Scientist: The binder covers a patch of strands and loops on a pentapeptide repeat-containing protein from Angelakisella massiliensis, where charged, polar and hydrophobic groups lie side by side.

The target sequence is: MADLIREEYSTFSPEHPVPETMEGARFYHCVFRGLELEEIQWKNCVFDSCLFPFTRFRGGVLEQCGLLNCVFENSVFFNTTLIRCKCTGSNFSGAKRTALTFQGGDYSYCSLEQSVFRKADLSGVIFRCADLRQSDLRQADLTGADLTSALLQQTDLTGADLREAKVEGVDFRQVKMKNTRIGLEQAVEIARSMGCVLE

The starting binder is: NLEDEKRIAILINRIGVLVKHIVDVGDDSDEVVDYIRETVLKLMNKYGLTLDQVIAKVQANLGDKVSDEDVEKILRKVMA

A model of the two together, with the target as the first chain:
């Protein structure tokens, strides 16, 4: 039987490390302090209410992992790919995010301020109630994405593609929209956010 | 072997992500350049690829997302 890691209220560090390859591990209220994680391959792991202070992810892939209500304070994501992860409620704002890549996934309620997603493929990604303020989404593919009630103030969507995206509840008043591709459903919500009454 | 081919493909993709990042964002910081250099050297030293072979594989990985000219220019500059 493969050993399934399950930890609660544990602290990991360079002296008590976590494996760089894991499948099916579960961590609840754990702390991952000061780790240097090189080329991890974490699949179907869940990190619930975990803290990652000063932890550096350098390359690697998290696939079908849960990062639920996690905080990445003073962390680094460098060239790390999240594939179909569920990151509900997690705070990425304290992390440097160089070439952090989302392939699908659910980032509902995430703190993702000042993200750089220029020309990124974010089609179908869920950003429901996510904080994306001050982000660079120029020329990003957001087709079919769920941006319901996302915060986009001071975000640049120049040239981005919002066709088929859910944008109910978004305030577009401080959003750069030059050459942004939209369909009729998005146009309705944009006009509504500007104070228009649609009849 | 098959395991080596899988590992090569992973490393090529990681280079591709950063090459696209340089083109899209303009971020050619030491951290980005050093990672690319280290990874190219690993492909050459451990897996026996030439620089020309690495460039070709990255070009194929990126397709039309980044021009073949930009890929070659960036990778040759990084390794210079």
């Amino acid at each position: 039987m493969a050993d399934l890691i399950r930890e609660e209220y544990s602290t990991f560090s360079p002296e008590h490390p976590v494996p760089e390859t894991m499948e099916g591990a579960r961590f609840y209220h754990c702390v991952f302090r000061g780790l240097e994680l090189e080329e991890i391959q974490w699949k179907n792991c869940v990190f619930d209410s975990c803290l990652f202070p000063f932890t550096r992810f350098r390359g690697g892939v998290l696939e079908q992992c849960g990062l639920l209500n996690c905080v990445f304070e003073n962390s680094v994501f460098f060239n790390t790919t999240l594939i179909r992860c569920k990151c509900t409620g997690s705070n990425f704002s304290g992390a440097k995010r160089t070439a952090l890549t989302f392939q699908g996934g659910d980032y509902s309620y995430c703190s993702l301020e000042q993200s750089v997603f220029r020309k990124a493929d974010l089609s179908g990604v869920i950003f429901r109630c996510a904080d994306l303020r001050q982000s660079d989404l120029r020329q990003a593919d957001l087709t079919g994405a769920d941006l319901t009630s996302a915060l986009l103030q001071q975000t640049d969507l120049t040239g981005a593609d919002l066709r088929e995206a859910k944008v109910e509840g978004v305030d577009f008043r401080q959003v750069k929209m030059k050459n942004t591709r939209i369909g009729l459903e998005q146009a309705v919500e944009i006009a509504r956010s500007m104070g228009c009454v649609l009849e | 072997n098959l395991e080596d081919e899988k590992r090569i493909a992973i490393l090529i993709n990681r280079i591709g992500v950063l090459v696209k990042h340089i083109v899209d964002v303009g971020d050619d910081s030491d951290e980005v350049v050093d990672y690319i250099r280290e990874t190219v050297l690993k492909l050459m030293n451990k897996y026996g690829l030439t620089l020309d072979q690495v460039i070709a594989k990255v070009q194929a990985n990126l397709g039309d997302k980044v021009s073949d000219e930009d890929v070659e220019k960036i990778l040759r500059k990084v390794m210079a």

How do they meet?

Colleague: The binder's first two helices lie across that patch. Every structure and outcome here is a computed prediction, assessed at the interface, and none is a measurement.

Scientist: What happens when the binder has alanine in place of Ile10 and glutamate in place of Gln53? Ile10, in helix 1, grazes target Gln41, while Gln53, in helix 3, has no lasting target contact.

Colleague: The design ranks higher and becomes the baseline, with both replacements kept. Neither new residue steadily touches the target, so the contacts do not explain the gain.

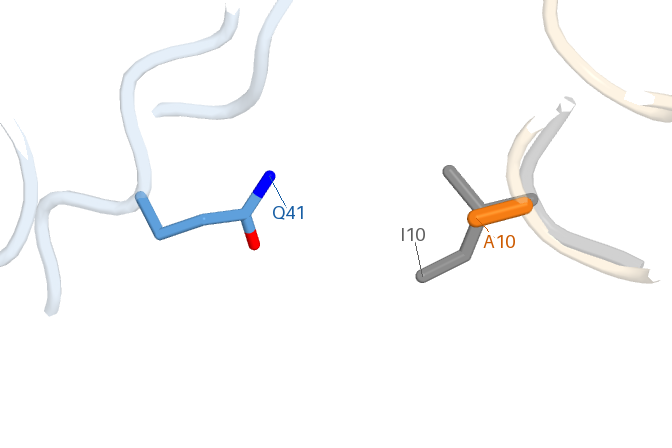
Alanine (orange) in place of binder Ile10 (gray), with target Gln41 (blue). Dashes in these pictures mark polar contacts in a single prediction; the text goes by what most predictions agree on, which may be fewer bonds.

Scientist: From there, what about lysine in place of Leu2 and phenylalanine in place of Ala10? Neither of these helix 1 residues holds on to the target.

Colleague: It ranks far higher, and both replacements enter the baseline. Binder Phe10 rests against target Glu39, Gln41 and Val61, while Lys2 finds no partner. Binder Arg7 gains a salt bridge to target Glu39, and binder Arg14 and Tyr35 reach target Gly59, though binder Asp24 loses its backbone hydrogen bond to target Arg118. The broad ring plausibly seats the helix against the strands, but its effect is not separated from that of Lys2.

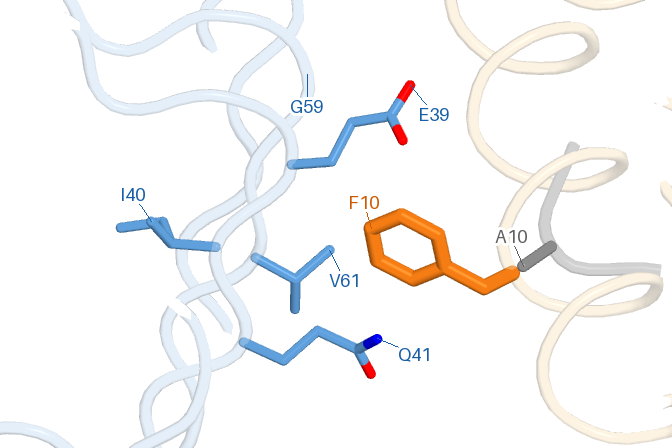
Phenylalanine in place of binder Ala10, with target Glu39, Gln41 and Val61.

Scientist: Consider serine in place of Arg14 and glutamate in place of Tyr35. Arg14, in helix 1, lies on target Gly59 and hydrogen-bonds to Thr81 and the backbone of Gly60 and Asn79. Tyr35, in helix 2, hydrogen-bonds to target Glu39 and covers Arg58, Gly59 and Phe78.

Colleague: That ranks far lower, so the baseline stands. Ser14 bonds only to target Asn79, Glu35 pairs with target Arg58 and touches Phe78, and binder Phe10 leaves target Gln41 and Val61. The new salt bridge apparently cannot make up for losing arginine's reach and tyrosine's ring together.

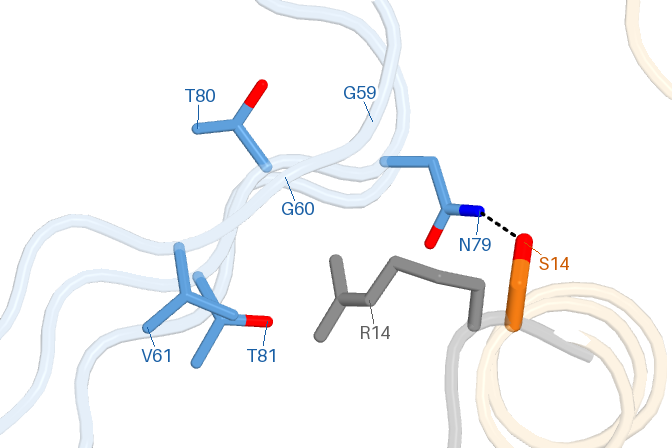
Serine in place of binder Arg14, with target Gly59, Gly60, Asn79 and Thr81.

Scientist: And glutamine in place of Arg7, with leucine in place of Phe10? Arg7, in helix 1, forms a salt bridge with target Glu39, and Phe10 covers target Glu39, Gln41 and Val61.

Colleague: This pair ranks far below the baseline. Each new side chain merely brushes target Gln41. Binder Arg14 turns toward target Glu39, giving up its side-chain hydrogen bonds to Gly60, Asn79 and Thr81. Losing the charge, the ring or both may leave it poorly positioned.

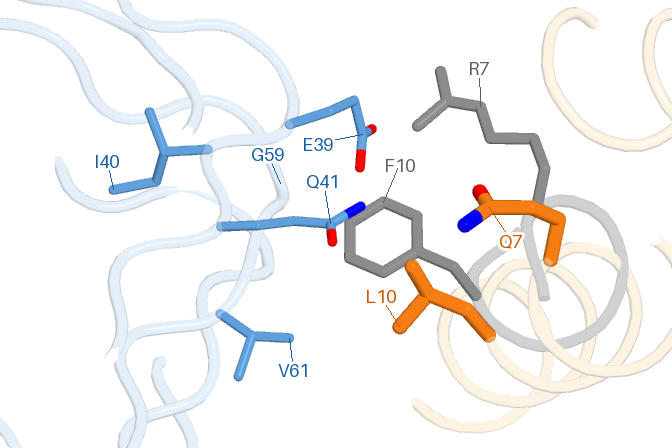
Glutamine in place of binder Arg7 and leucine in place of Phe10, with target Glu39, Gln41 and Val61.

Scientist: Suppose we have asparagine in place of Arg14 and methionine in place of Glu38. Arg14 bonds to target Gly60, Asn79 and Thr81, and Glu38, in helix 2, pairs with target Arg58.

Colleague: The design ranks much lower. Asn14 hydrogen-bonds to the backbone of target Gly59 and keeps its own backbone bond to Asn79, but misses Gly60 and Thr81. Met38 has no stable partner, and target Arg58 pairs with binder Glu31 while parting from binder Tyr35. Either the shorter reach or the missing charge could be responsible.

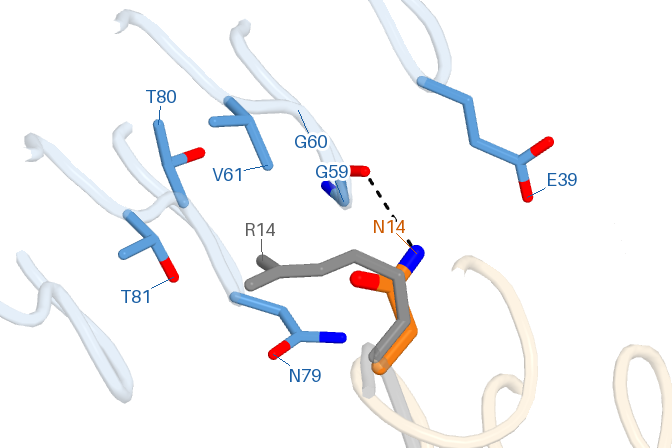
Asparagine in place of binder Arg14, with target Gly59, Gly60, Asn79 and Thr81.

Scientist: What of arginine in place of Lys42 and isoleucine in place of Val54? Lys42, in helix 2, makes a salt bridge to target Glu39, and Val54, in helix 3, has no regular target contact.

Colleague: It ranks about the same, and the baseline is kept. Arg42 preserves the salt bridge and Ile54 stays off the interface, so the target probably meets much the same chemistry.

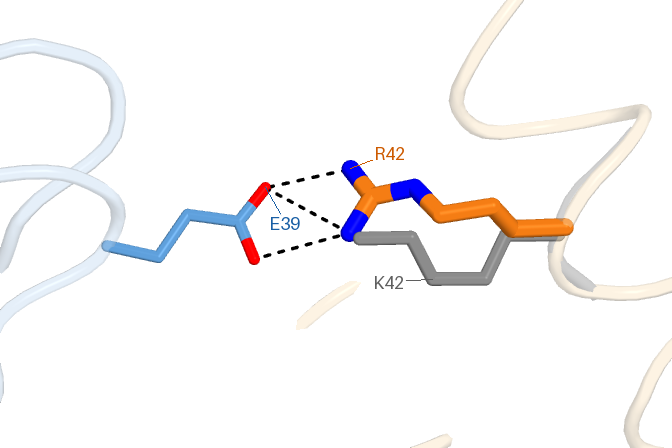
Arginine in place of binder Lys42, with target Glu39.

Scientist: How about glutamate in place of Asp24 and leucine in place of Tyr35? Asp24, in helix 1, leans on target Lys119, while Tyr35 meets target Glu39, Arg58, Gly59 and Phe78.

Colleague: It ranks far lower. The prediction gives no reliable placement for the binder, so there are no new contacts to interpret. Leucine lacks tyrosine's flat ring and hydroxyl, which may matter, but the glutamate could contribute too.

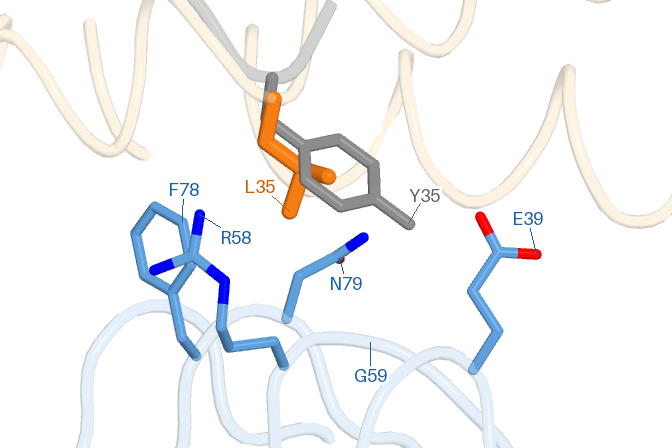
Leucine in place of binder Tyr35, with target Glu39, Arg58, Gly59 and Phe78.

Scientist: Take isoleucine in place of Phe10 with arginine in place of Lys42. The ring sits on target Glu39, Gln41 and Val61, and the lysine pairs with that same glutamate.

Colleague: The result ranks far lower. Arg42 keeps the salt bridge, but Ile10 only skims target Gln41, and binder Arg14 loses its side-chain bonds to target Gly60, Asn79 and Thr81. Since Arg42 also appears in a design that ranks level with the baseline, Ile10 is the likelier cause. A smaller, branched side chain seems unable to span the ring's site.

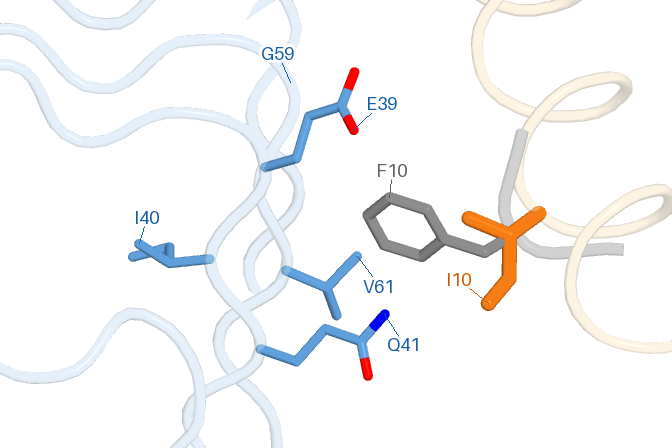
Isoleucine in place of binder Phe10, with target Glu39, Gln41 and Val61.

Scientist: What follows from aspartate in place of both Tyr35 and Glu38? Each touches target Arg58, and the tyrosine also meets target Glu39, Gly59 and Phe78.

Colleague: That design ranks much lower. Asp35 forms a salt bridge with target Arg58 and touches Phe78, while Asp38 loses contact. Binder Phe10 slips off target Gln41 and Val61, and binder Arg14 shifts toward the target's own Glu38 and Glu39. Shortening these helix 2 side chains appears to disturb helix 1 as well.

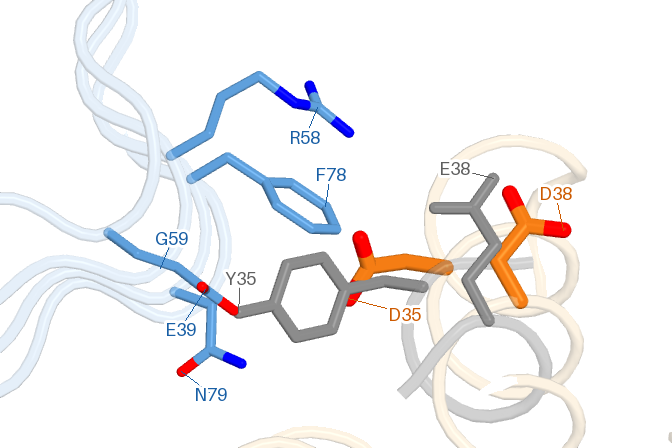
Aspartate in place of binder Tyr35 and Glu38, with target Glu39, Arg58 and Phe78.

Scientist: And asparagine in place of Arg14 alongside glutamine in place of Leu18? Arg14 links target Gly60, Asn79 and Thr81, and Leu18, a turn further along helix 1, lies against target Phe78 and Asn79.

Colleague: Against the baseline, it ranks far lower. Asn14 again bonds to target Gly59 and Asn79 without reaching Gly60 or Thr81, and Gln18 keeps leucine's neighbours. Hydrogen bonds from binder Lys20 to target Lys119 and from binder Tyr35 to target Glu39 disappear. Lost reach may again be costly, as may a polar amide beside the target's phenyl ring.

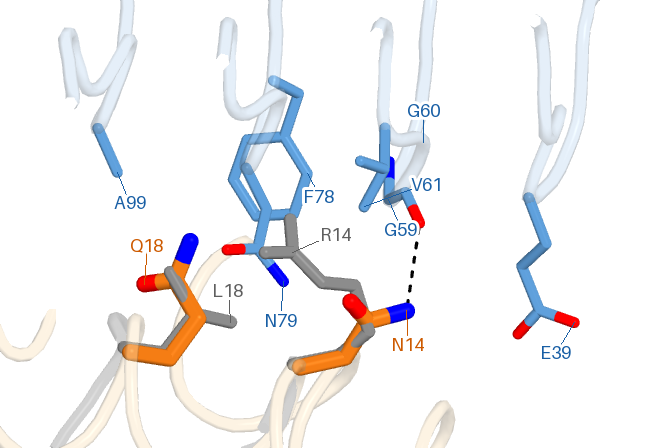
Asparagine in place of binder Arg14 and glutamine in place of Leu18, with target Gly59, Phe78 and Asn79.

Scientist: What about alanine in place of Arg7 and tyrosine in place of Arg14? The first arginine pairs with target Glu39, and the second bonds to target Gly60, Asn79 and Thr81.

Colleague: Together they rank far lower. Ala7 makes no lasting contact. Tyr14 lies against target Glu39 and Gly60 and retains the backbone bond to Asn79, while binder Phe10 loses target Glu39. Bulk seems a poor substitute for arginine's hydrogen-bond donors, though the missing salt bridge clouds that reading.

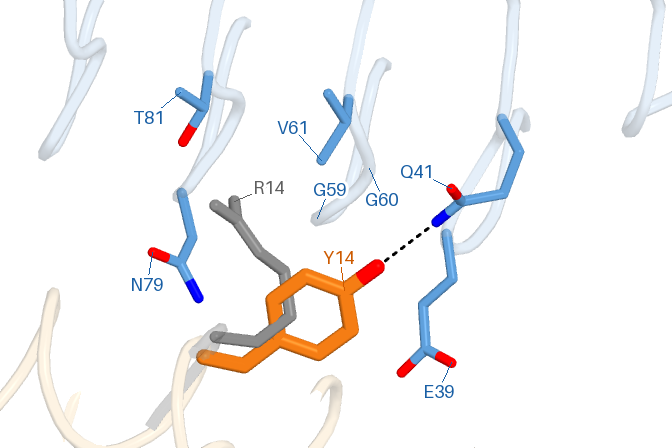
Tyrosine in place of binder Arg14, with target Glu39, Gly60 and Asn79.

Scientist: Consider isoleucine in place of Phe10 and methionine in place of Leu18. Phe10 covers target Glu39, Gln41 and Val61, and Leu18 touches target Phe78 and Asn79.

Colleague: This ranks far beneath the baseline. Met18 keeps leucine's partners and adds target Ala99, but Ile10 has no steady hold. Binder Arg7 loses its salt bridge, and binder Arg14 its bond to target Gly60. The pattern suggests that the absent ring is again costly, although methionine's own effect is unresolved.

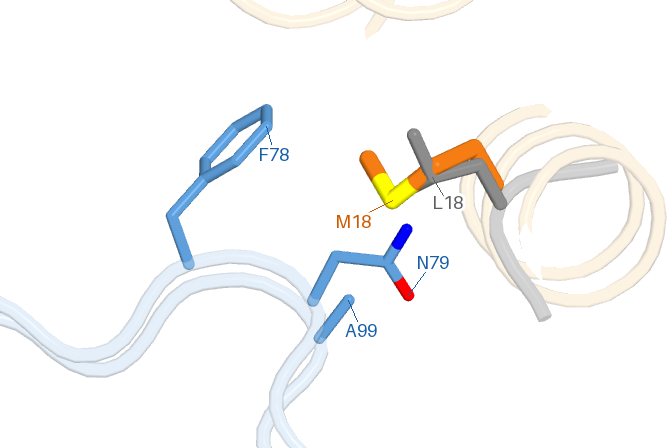
Methionine in place of binder Leu18, with target Phe78, Asn79 and Ala99.

Scientist: How does histidine in place of Asp24 fare with methionine in place of Tyr35? Asp24 touches target Lys119, and Tyr35 spans target Glu39, Arg58, Gly59 and Phe78.

Colleague: The combination ranks much lower. His24 still meets target Lys119. Met35 retains target Arg58 and Phe78 but loses Gly59 and the hydrogen bond to Glu39, and binder Arg14 moves from target Gly59 and Gly60 toward Glu39. A flexible hydrophobic chain probably does only part of tyrosine's job, though histidine may share the cost.

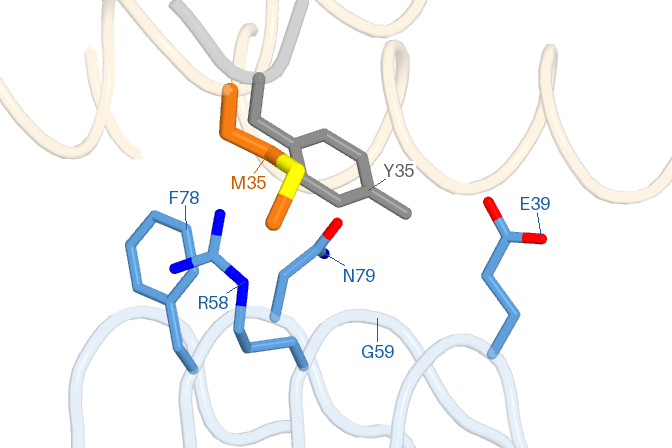
Methionine in place of binder Tyr35, with target Glu39, Arg58, Gly59 and Phe78.

Scientist: Suppose there is tyrosine in place of His21 and asparagine in place of Asp24. These helix 1 residues rest on target Ala99 and Lys119, respectively.

Colleague: The ranking is essentially unchanged, so the baseline stays. Tyr21 touches target Thr98 as well as Ala99, and Asn24 keeps target Lys119, but binder Lys20 loses its bond to that lysine's backbone. The gain and loss may cancel, or this end of the interface may simply be tolerant.

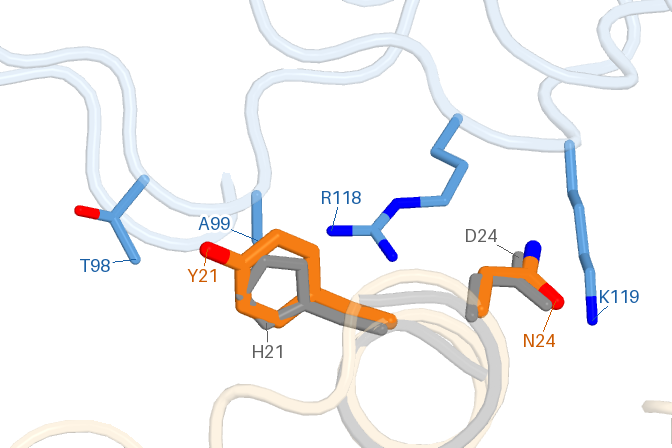
Tyrosine in place of binder His21 and asparagine in place of Asp24, with target Thr98, Ala99 and Lys119.

Scientist: And methionine in place of Phe10 with isoleucine in place of Glu31? Phe10 lies on target Glu39, Gln41 and Val61. Glu31, in helix 2, touches target Phe78 and forms a salt bridge with Lys96.

Colleague: It ranks far lower. Met10 only grazes target Glu39 and Gln41, and Ile31 keeps target Phe78 but cannot pair with Lys96. Binder Arg14 takes over target Glu39 from binder Arg7, losing its bonds to the backbone of target Gly60 and Asn79. This resembles other designs that give up the ring, though the lost charge could also count.

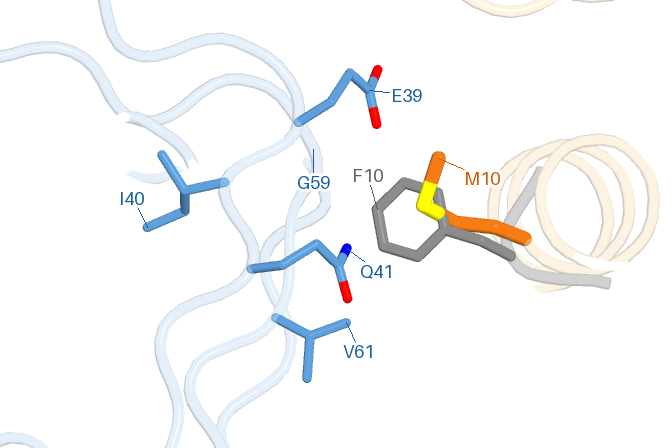
Methionine in place of binder Phe10, with target Glu39, Gln41 and Val61.

Scientist: Which design ranks highest overall?

Colleague: The one with lysine in place of Leu2, phenylalanine in place of Ile10 and glutamate in place of Gln53. It ranks far higher than the start, and its interface is predicted with confidence.

Its sequence is: NKEDEKRIAFLINRIGVLVKHIVDVGDDSDEVVDYIRETVLKLMNKYGLTLDEVIAKVQANLGDKVSDEDVEKILRKVMA

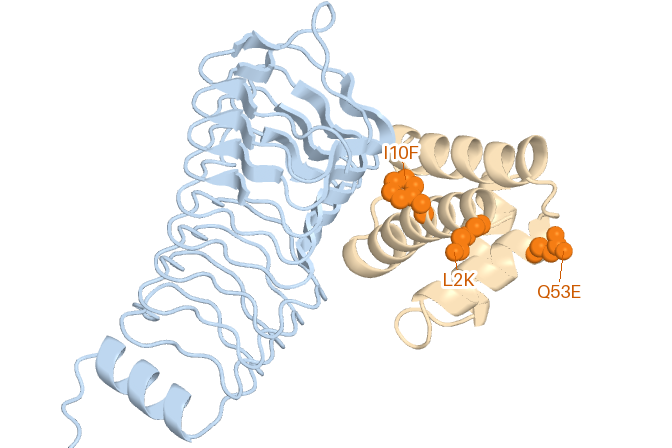
The whole final complex, with the target pale blue, the binder pale orange and side chains that differ from the start as orange spheres.

Scientist: So what does this target want from a binder?

Colleague: The predictions favor phenylalanine at binder position 10, over target Glu39, Gln41 and Val61. They favor arginine at 14, long enough to donate hydrogen bonds to the target's loop backbone and Thr81, and tyrosine at 35, covering target Arg58 and Phe78 while bonding to Glu39. Because the replacements come in pairs, these preferences are inferred from recurring patterns.

Around that core, the favored binder keeps hydrophobic Leu18 and Val32 against target Phe78, positive charges at 7 and 42 for target Glu39, and glutamates at 31 and 38 for target Lys96 and Arg58. There appears to be room for arginine at 42, or tyrosine at 21 with asparagine at 24. The predictions argue against aliphatic side chains at 10, short polar residues or tyrosine at 14, and acidic or aliphatic residues at 35, even when a new salt bridge forms.